# A nanobody on the arginine helix and acidic loop of an isoprenyl transferase

Target, isoprenyl transferase from Myxococcota (possibly one domain of it): MNERTLPRHIAIILDGNGRWATSRGLPRTKGHESGVHKVRLAARACHERKIPVLTVYAFSAANWSRPAEEVDNLMRICREFAEDAHDELVSRGVRVVVVGDIDDEVPTATRKATERLIADTAGGTSMTLALALNYGGRRDMVNAMRAVAAQARAGLLLPEDIDPVSVRRFLSTSELPDADLVIRTGGEQRLSDFLPFEAAFAELFFTETLWPDFSEATLDDALAFYARRQRRFGRTDEQVGRTATTAEIGSI

Starting nanobody: QVQLVESGGGVVQPGRSLRLSCAASGSILGFLLSGWYRQAPGKQRELVASITRNGAYSNYADSVKGRFTISRDNSKNTMYLQMNSLKPEDTAVYYCYALKVSSVGAYDSELYEYWGQGTQVTVSS

The two are predicted to dock like this:
């Protein structure tokens, strides 16, 4: 694989845990428990392929509307990931960051485990793993806009200097590049409030594979999809303007 | 409710340095923006320096650029202002400031401002 055709930032929406469990006669929490092991697999597979940034949709702000028992289990699973993956992420030099609103709504034990993981991995240089925890993309943009307004009121930013670069500085994703490839498992074909600013130019790979069935082959299929999209956009004006006998971009 | 407690103020000679600390009573990960303001006698409170969550971007008033450095240590829930090459004009009460985000459902947040009690910095011979 040519490194010029690899995405710098992969973002994954982890869907299908519930259907995976219920199709097997299991409680939904068993699907979430099975799926959390795949976060480590995805991180390892990205690390091995030298993908610099992986973002995973660990807990959306909309998930608060789920039954309380499921929310409690999701938060426990997030805490356990931060504890169980800690030594591997440290030893591989993976830097962990959080995007989203770590506030009083997130249980203290989950917040503290996440804080410890961030602190202990802060020196990592081989890859960044971003955990979207209590994340809502539109909410994050509103928070950024309010911070920009506060800077402008203080005289540190002029209204005419507000642009995508200045707004990005206040997003919870501010230290990450834009997403180049968004993967969604579980069959749905929508972003669900995931990185609406940062994925504006991303290639979107949707698969029927349920998250607990995610594999290195699934990742490689998404990477092949991405590479094909990059070749088509790299064609010259001569190639676009020629009469074609096959389904090329210019012949559509 | 978050409490912010400043320390490190004092009386120093021109050209010397001080480091201010601001300890928070809880996690500072939810601080969307934090910083330092100052108020000299007879003047309005002015922003000195600010830093975004995760520390990715810092901003400074023109009068302190190159002399002051803001930072934060999330593991200690503490923000810092390193003040080098102090001048008499830097004499003021320095206040720690934080803008904390608190989620309100899936699509909204409330922003809360928190202030410390202030610490005096006096630069004089």
């Amino acid at each position: 694989m040519n490194e010029r055709t690899l995405p710098r930032h992969i973002a994954i929406i982890l869907d299908g845990n519930g259907r995976w469990a219920t199709s097997r006669g299991l409680p939904r929490t068993k699907g979430h428990e099975s799926g959390v092991h795949k976060v480590r697999l995805a991180a390892r597979a990205c690390h091995e392929r030298k993908i610099p940034v992986l973002t995973v949709y660990a807990f959306s702000a909309a998930n608060w509307s789920r039954p309380a028992e499921e929310v409690d289990n999701l938060m426990r699973i997030c805490r356990e990931f931060a504890e169980d993956a800690h030594d591997e992420l440290v030893s591989r030099g993976v830097r962990v960051v959080v995007v989203g609103d770590i506030d009083d709504e997130v249980p203290t034990a989950t917040r503290k485990a996440t804080e410890r993981l961030i602190a202990d991995t802060a020196g990592g240089t081989s890859m960044t793993l971003a955990l979207a925890l209590n994340y809502g993309g539109r909410r994050d943009m509103v928070n950024a806009m309010r911070a920009v307004a506060a800077q402008a009121r203080a005289g540190l930013l002029l209204p005419e200097d507000i642009d995508p670069v200045s707004v990005r500085r206040f997003l919870s994703t501010s230290e990450l590049p834009d997403a180049d490839l968004v993967i969604r498992t579980g069959g749905e074909q929508r972003l669900s409030d995931f990185l609406p600013f940062e994925a504006a130019f991303a290639e979107l790979f949707f698969t029927e594979t349920l998250w607990p069935d995610f594999s290195e082959a699934t990742l490689d299929d998404a990477l092949a999809f991405y590479a094909r999209r990059q070749r088509r956009f790299g064609r010259t004006d001569e190639q676009v303007g020629r009469t074609a006998t096959t389904a090329e971009i210019g012949s559509i | 409710q978050v409490q912010l407690v400043e320390s490190g103020g004092g009386v120093v000679q021109p050209g010397r340095s001080l480091r201010l600390s601001c300890a928070a009573s809880g996690s500072i990960l939810g601080f969307l923006l934090s910083g330092w303001y100052r108020q000299a006698p007879g003047k309005q409170r002015e922003l000195v320096a600010s830093i975004t969550r995760n520390g990715a971007y810092s901003n400074y008033a023109d009068s302190v650029k190159g002399r002051f450095t803001i930072s934060r240590d999330n593991s200690k829930n503490t923000m810092y202002l390193q003040m080098n090459s102090l001048k008499p004009e830097d004499t003021a009460v320095y206040y720690c400031y934080a803008l904390k985000v608190s989620s309100v459902g899936a699509y909204d947040s409330e922003l809360y401002e928190y202030w410390g009690q202030g610490t005096q910095v006096t630069v004089s011979s």

R146 of the target is the residue to picture first. It sits on a helical surface with two more arginines, R138 and R139, while across the site runs an acidic loop holding D101, D103 and E105. Between these charges lie small or greasy patches: A147 and A150, then F170 beside R169. A binder here has to satisfy both charges and still fill the gaps. In the starting model, CDR1 covers the helix around N143 and A147, CDR2 reaches R169 and F170, and CDR3 spans the acidic loop and the arginines.

Both the complexes and the binding outcomes described here are computed from models; nothing has been measured. Numbering runs sequentially along each chain, not by an antibody scheme.

## CDR2 and CDR1 across the helices

The first step is Y57R, in CDR2. It is predicted to be deleterious, so the starting design remains the current lead. Y57 lies against the target's R169; R57 makes no lasting contact. Placing one arginine near another probably brings repulsion. In CDR3, S103 also loses its hydrogen bonds to D103 and N134, gaining one to R139.

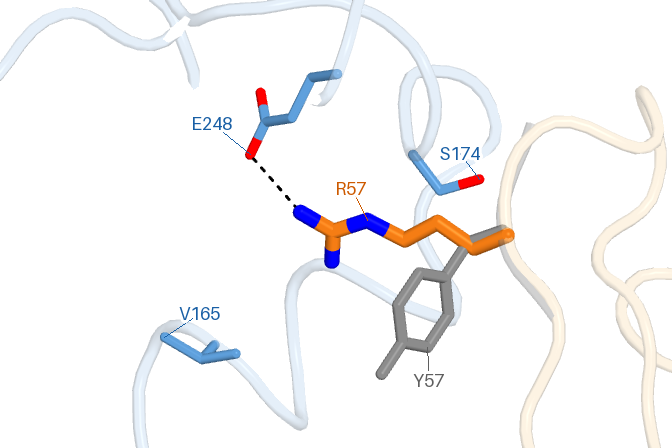
Y57R, with the old side chain in gray, the new one in orange and target residues V165, S174 and E248 in blue; the old binder is laid onto the new pose. These views use one predicted model apiece and draw its polar contacts as dashes; the description keeps to bonds found in a majority of the models.

The next step joins two mutations, G30S in CDR1 and T52V in CDR2. The pair is favored by the calculation and becomes the current lead. S30 only grazes I102 and D103, much as G30 grazed I102. V52 keeps the contact with F170 that T52 had, and a greasier side chain plausibly suits that aromatic ring. The binder's E113 also gains a salt bridge with R153. The two mutations are not separated, so neither earns the credit alone.

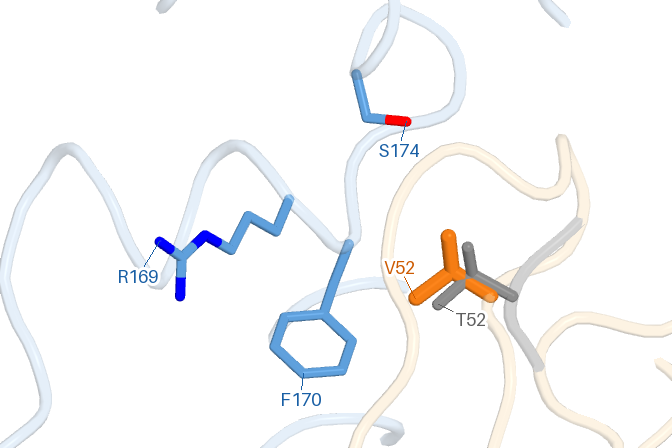
T52V beside target residues R169, F170 and S174.

L33Y changes a CDR1 residue facing the helix. It makes a poorer predicted binder, and L33 stays. The leucine touches A147, Q151 and F170; the tyrosine keeps the first two, gains A150 and loses F170. The larger, more polar ring may simply fit this greasy spot less well.

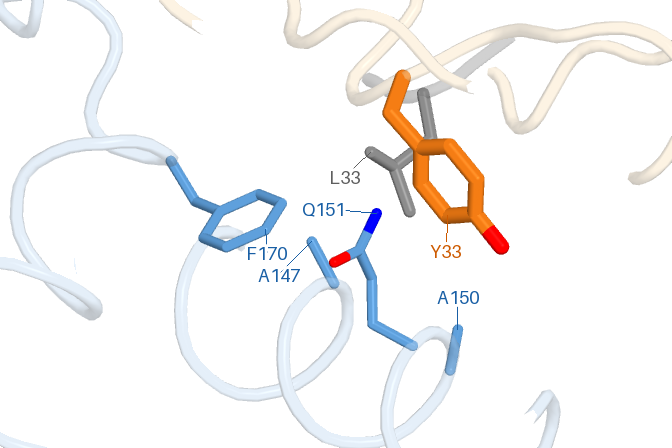
L33Y beside target residues A147, A150, Q151 and F170.

Also in CDR1, L29S is computed to be unfavorable and is not carried forward. L29 rests against E115, whereas S29 makes only slight contact with I102 and E115. The likely cost is lost greasy surface. Hydrogen bonds from S27 to E115 and from S103 to N134 disappear as well.

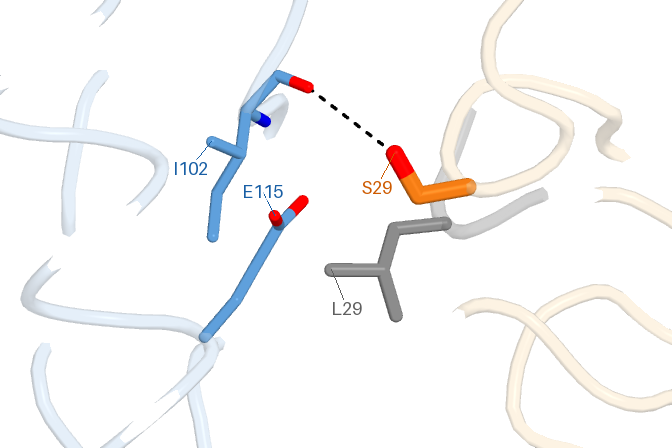
L29S beside target residues I102 and E115.

## CDR3 between the acidic loop and the arginines

S103A/A106P alters two CDR3 positions at once. The calculation disfavors the pair, and the current lead is unchanged. S103 bonds to D103 through both its backbone and its side chain, and its side chain also reaches N134. A103 has none of these bonds and leans on R139 instead, as expected when a hydroxyl is removed. P106 sits more firmly against A61 than A106 did. Which mutation does the harm remains open.

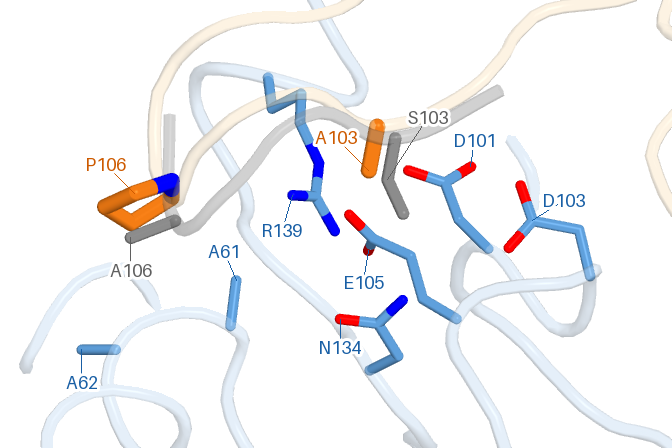
S103A/A106P beside target residues A61, A62, D101, D103, E105, N134 and R139.

A56G, in CDR2, is predicted to be neutral and is not adopted. A56 touches E175, and G56 has no lasting contact. So small a side chain probably contributes little there.

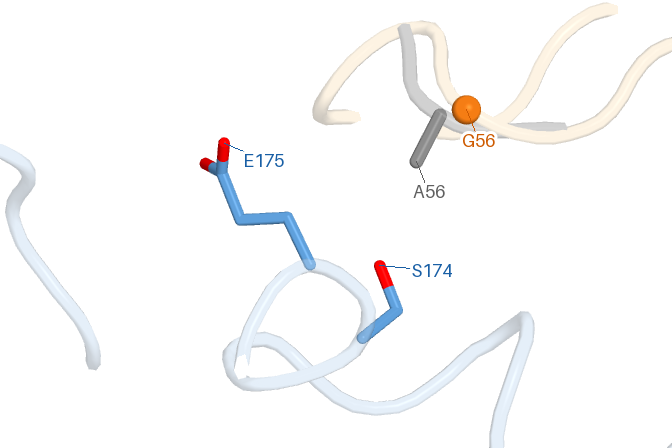
A56G beside target residues S174 and E175.

V104R, in CDR3, is a better predicted binder and becomes the current lead. The contacts do not explain why, since neither V104 nor R104 holds a lasting one in these models. A positive charge near the acidic loop could still help from a distance, but that is only an inference.

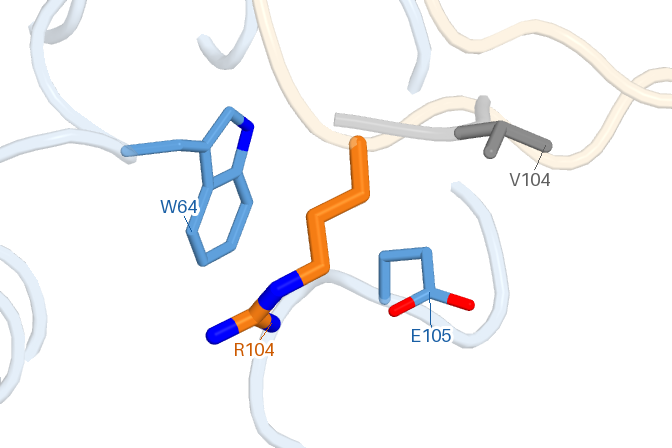
V104R beside target residues W64 and E105.

L111A shortens a side chain near the end of CDR3. It is computed to be favorable and is kept in the current lead. Both leucine and alanine lie against R146, so the contact survives the trimming; perhaps less greasy bulk suits a charged neighbor. Elsewhere the changes are mixed: Y57 gains contact with S174 but loses its hydrogen bond to R169, S109 gains contact with R139, and N59 loses its bond to the backbone of L156.

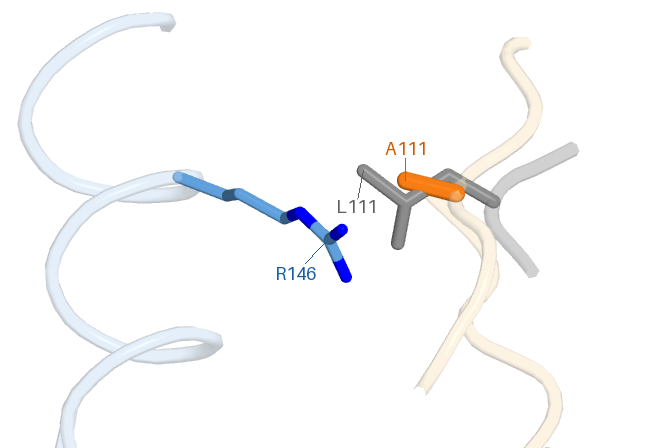
L111A beside target residue R146.

## The outer contacts of all three loops

S30K/Y97N pairs a CDR1 mutation with one in CDR3. Together they are predicted to be deleterious, and the current lead stands. K30 does what its charge suggests, adding a salt bridge with D104 while still touching D103. N97 loses the faint contact Y97 had with A150 and R153. Meanwhile R53 gives up its hydrogen bond to the backbone of G100, S103 loses its backbone bond to D103, and R104 ends up near the like-charged R146. The new salt bridge may not repay these losses, though the pair cannot be untangled.

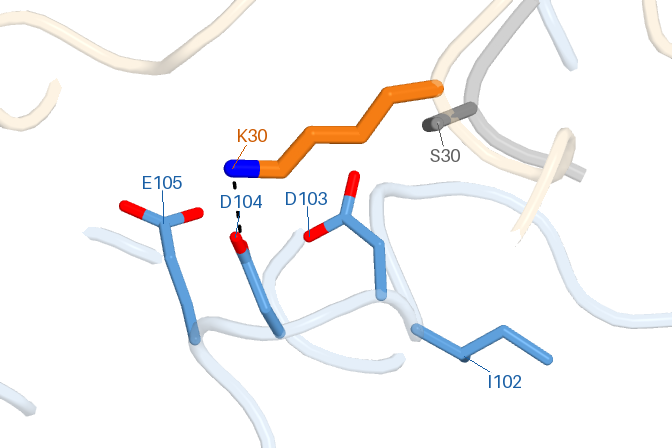
S30K beside target residues I102, D103, D104 and E105.

S27A/Y57W joins CDR1 and CDR2. This pair is a far poorer predicted binder, and neither mutation is carried forward. S27 has only light contact with E115, and A27 brushes R111 instead. W57 still lies against R169 but no longer touches S174. Those modest differences do not account for so large a drop, and no step isolates either mutation.

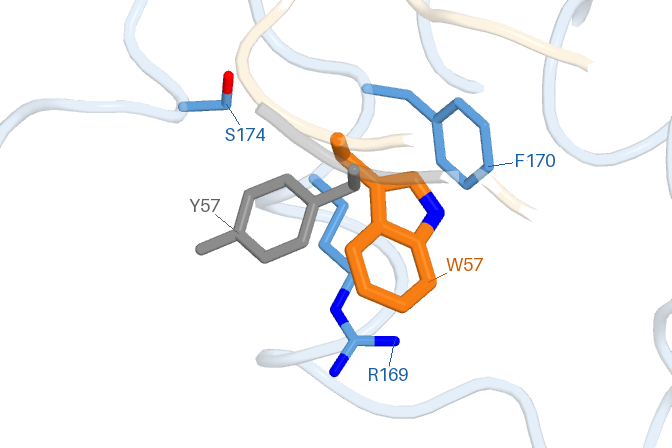
Y57W beside target residues R169, F170 and S174.

L99I, in CDR3, comes out neutral in the calculation and is left out. L99 lies against R146, while I99 makes only slight contact with A150. The two side chains are similarly greasy and equal in size, which may be why the exchange matters little.

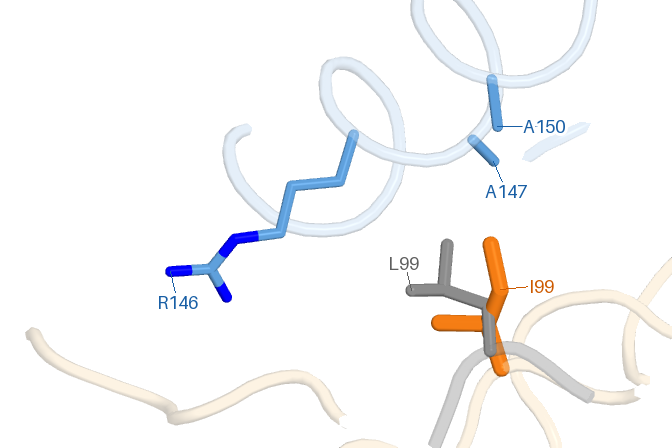
L99I beside target residues R146, A147 and A150.

L32I/A56S combines CDR1 and CDR2. The pair is favored by the calculation and becomes the current lead. I32 keeps L32's contact with N143. S56 offers a hydroxyl where A56 had only light contact with S174, and it now hydrogen-bonds to S174 and touches E175. A small polar group plausibly suits these polar neighbors. N59 also regains its bond to the backbone of L156, and Y57 shifts from S174 to F170. The credit belongs to the pair.

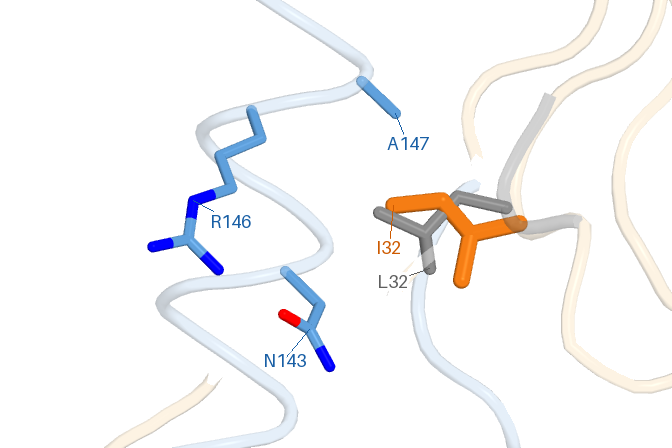
L32I beside target residues N143, R146 and A147.

## Position 103 at the acidic loop

S103Y is predicted to be neutral, so S103 stays. The serine touches D101 and R139 and bonds to D103 and N134. The tyrosine gives up those bonds but makes others, to D101 and N143, and touches E105 as well. One set of polar contacts seems to stand in for the other.

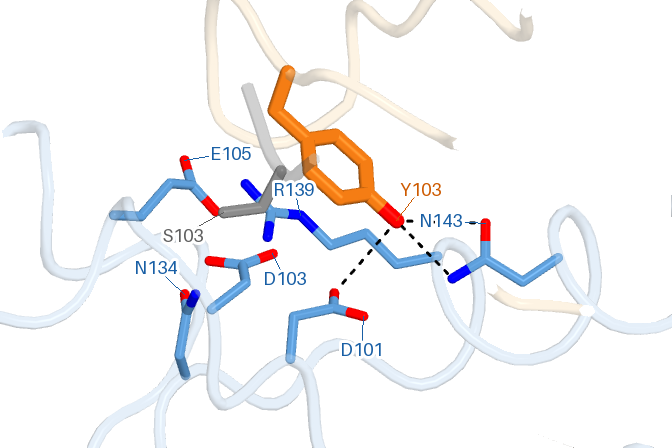
S103Y beside target residues D101, D103, E105, N134, R139 and N143.

S103E is a poorer predicted binder, and the current lead again holds. E103 still touches R139, but it loses the serine's hydrogen bonds and sits close to D101, D103 and E105. Repulsion between like charges is the likely reason.

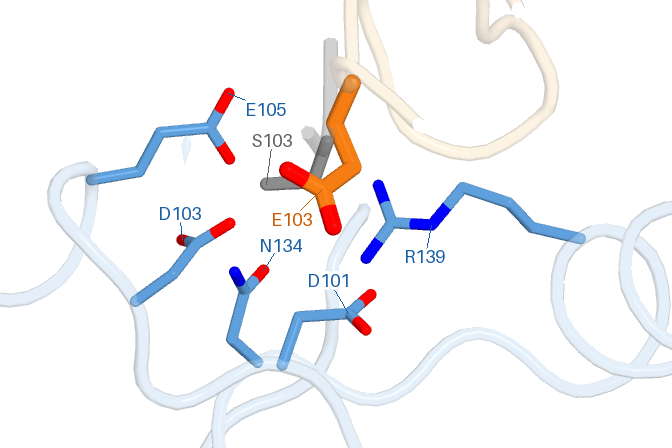
S103E beside target residues D101, D103, E105, N134 and R139.

## The assembled interface

The overall best is the lead formed at L32I/A56S. It carries G30S, L32I, T52V, A56S, V104R and L111A, and is predicted to bind far better than the starting design. In its final model, R104 forms a salt bridge with E105.

Final nanobody: QVQLVESGGGVVQPGRSLRLSCAASGSILSFILSGWYRQAPGKQRELVASIVRNGSYSNYADSVKGRFTISRDNSKNTMYLQMNSLKPEDTAVYYCYALKVSSRGAYDSEAYEYWGQGTQVTVSS

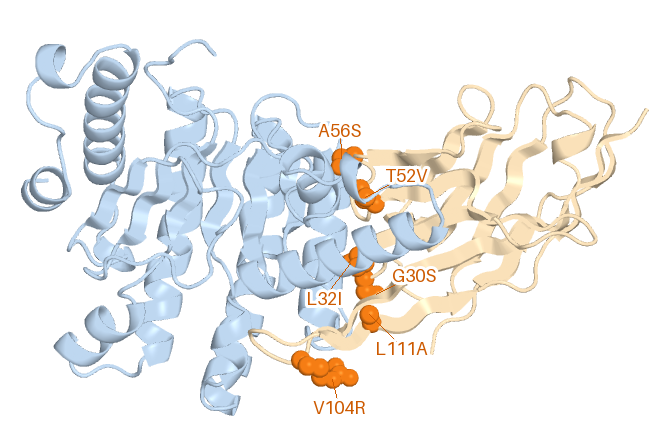
The whole final complex, with the target in pale blue, the binder in pale orange and the side chains that differ from the start as orange spheres.

## What this target wants from a binder

Toward the acidic loop, the predictions favor hydrogen-bonding or positively charged side chains. Serine at 103 serves well and tyrosine matches it, but glutamate should be avoided; alanine was disfavored only alongside A106P. Arginine is favored at 104, and R53 holds a salt bridge with D101, though no other residue was tried there.

Against the helices, leucine is preferred to serine at 29 and to tyrosine at 33. Isoleucine at 32 is supported only together with S56, while leucine and isoleucine are interchangeable at 99. Beside R146, alanine at 111 is favored over leucine.

In CDR2, the predictions favor keeping Y57: arginine is disfavored, and tryptophan fared badly, though only with S27A. V52 suits F170, with its benefit shared with S30. Position 56 tolerates glycine in place of alanine, and serine there adds polar contacts to S174 and E175. The broad lesson is to match each charge with its opposite, keep greasy side chains over the greasy patches, and remember that an added salt bridge, as with K30, does not guarantee a better prediction.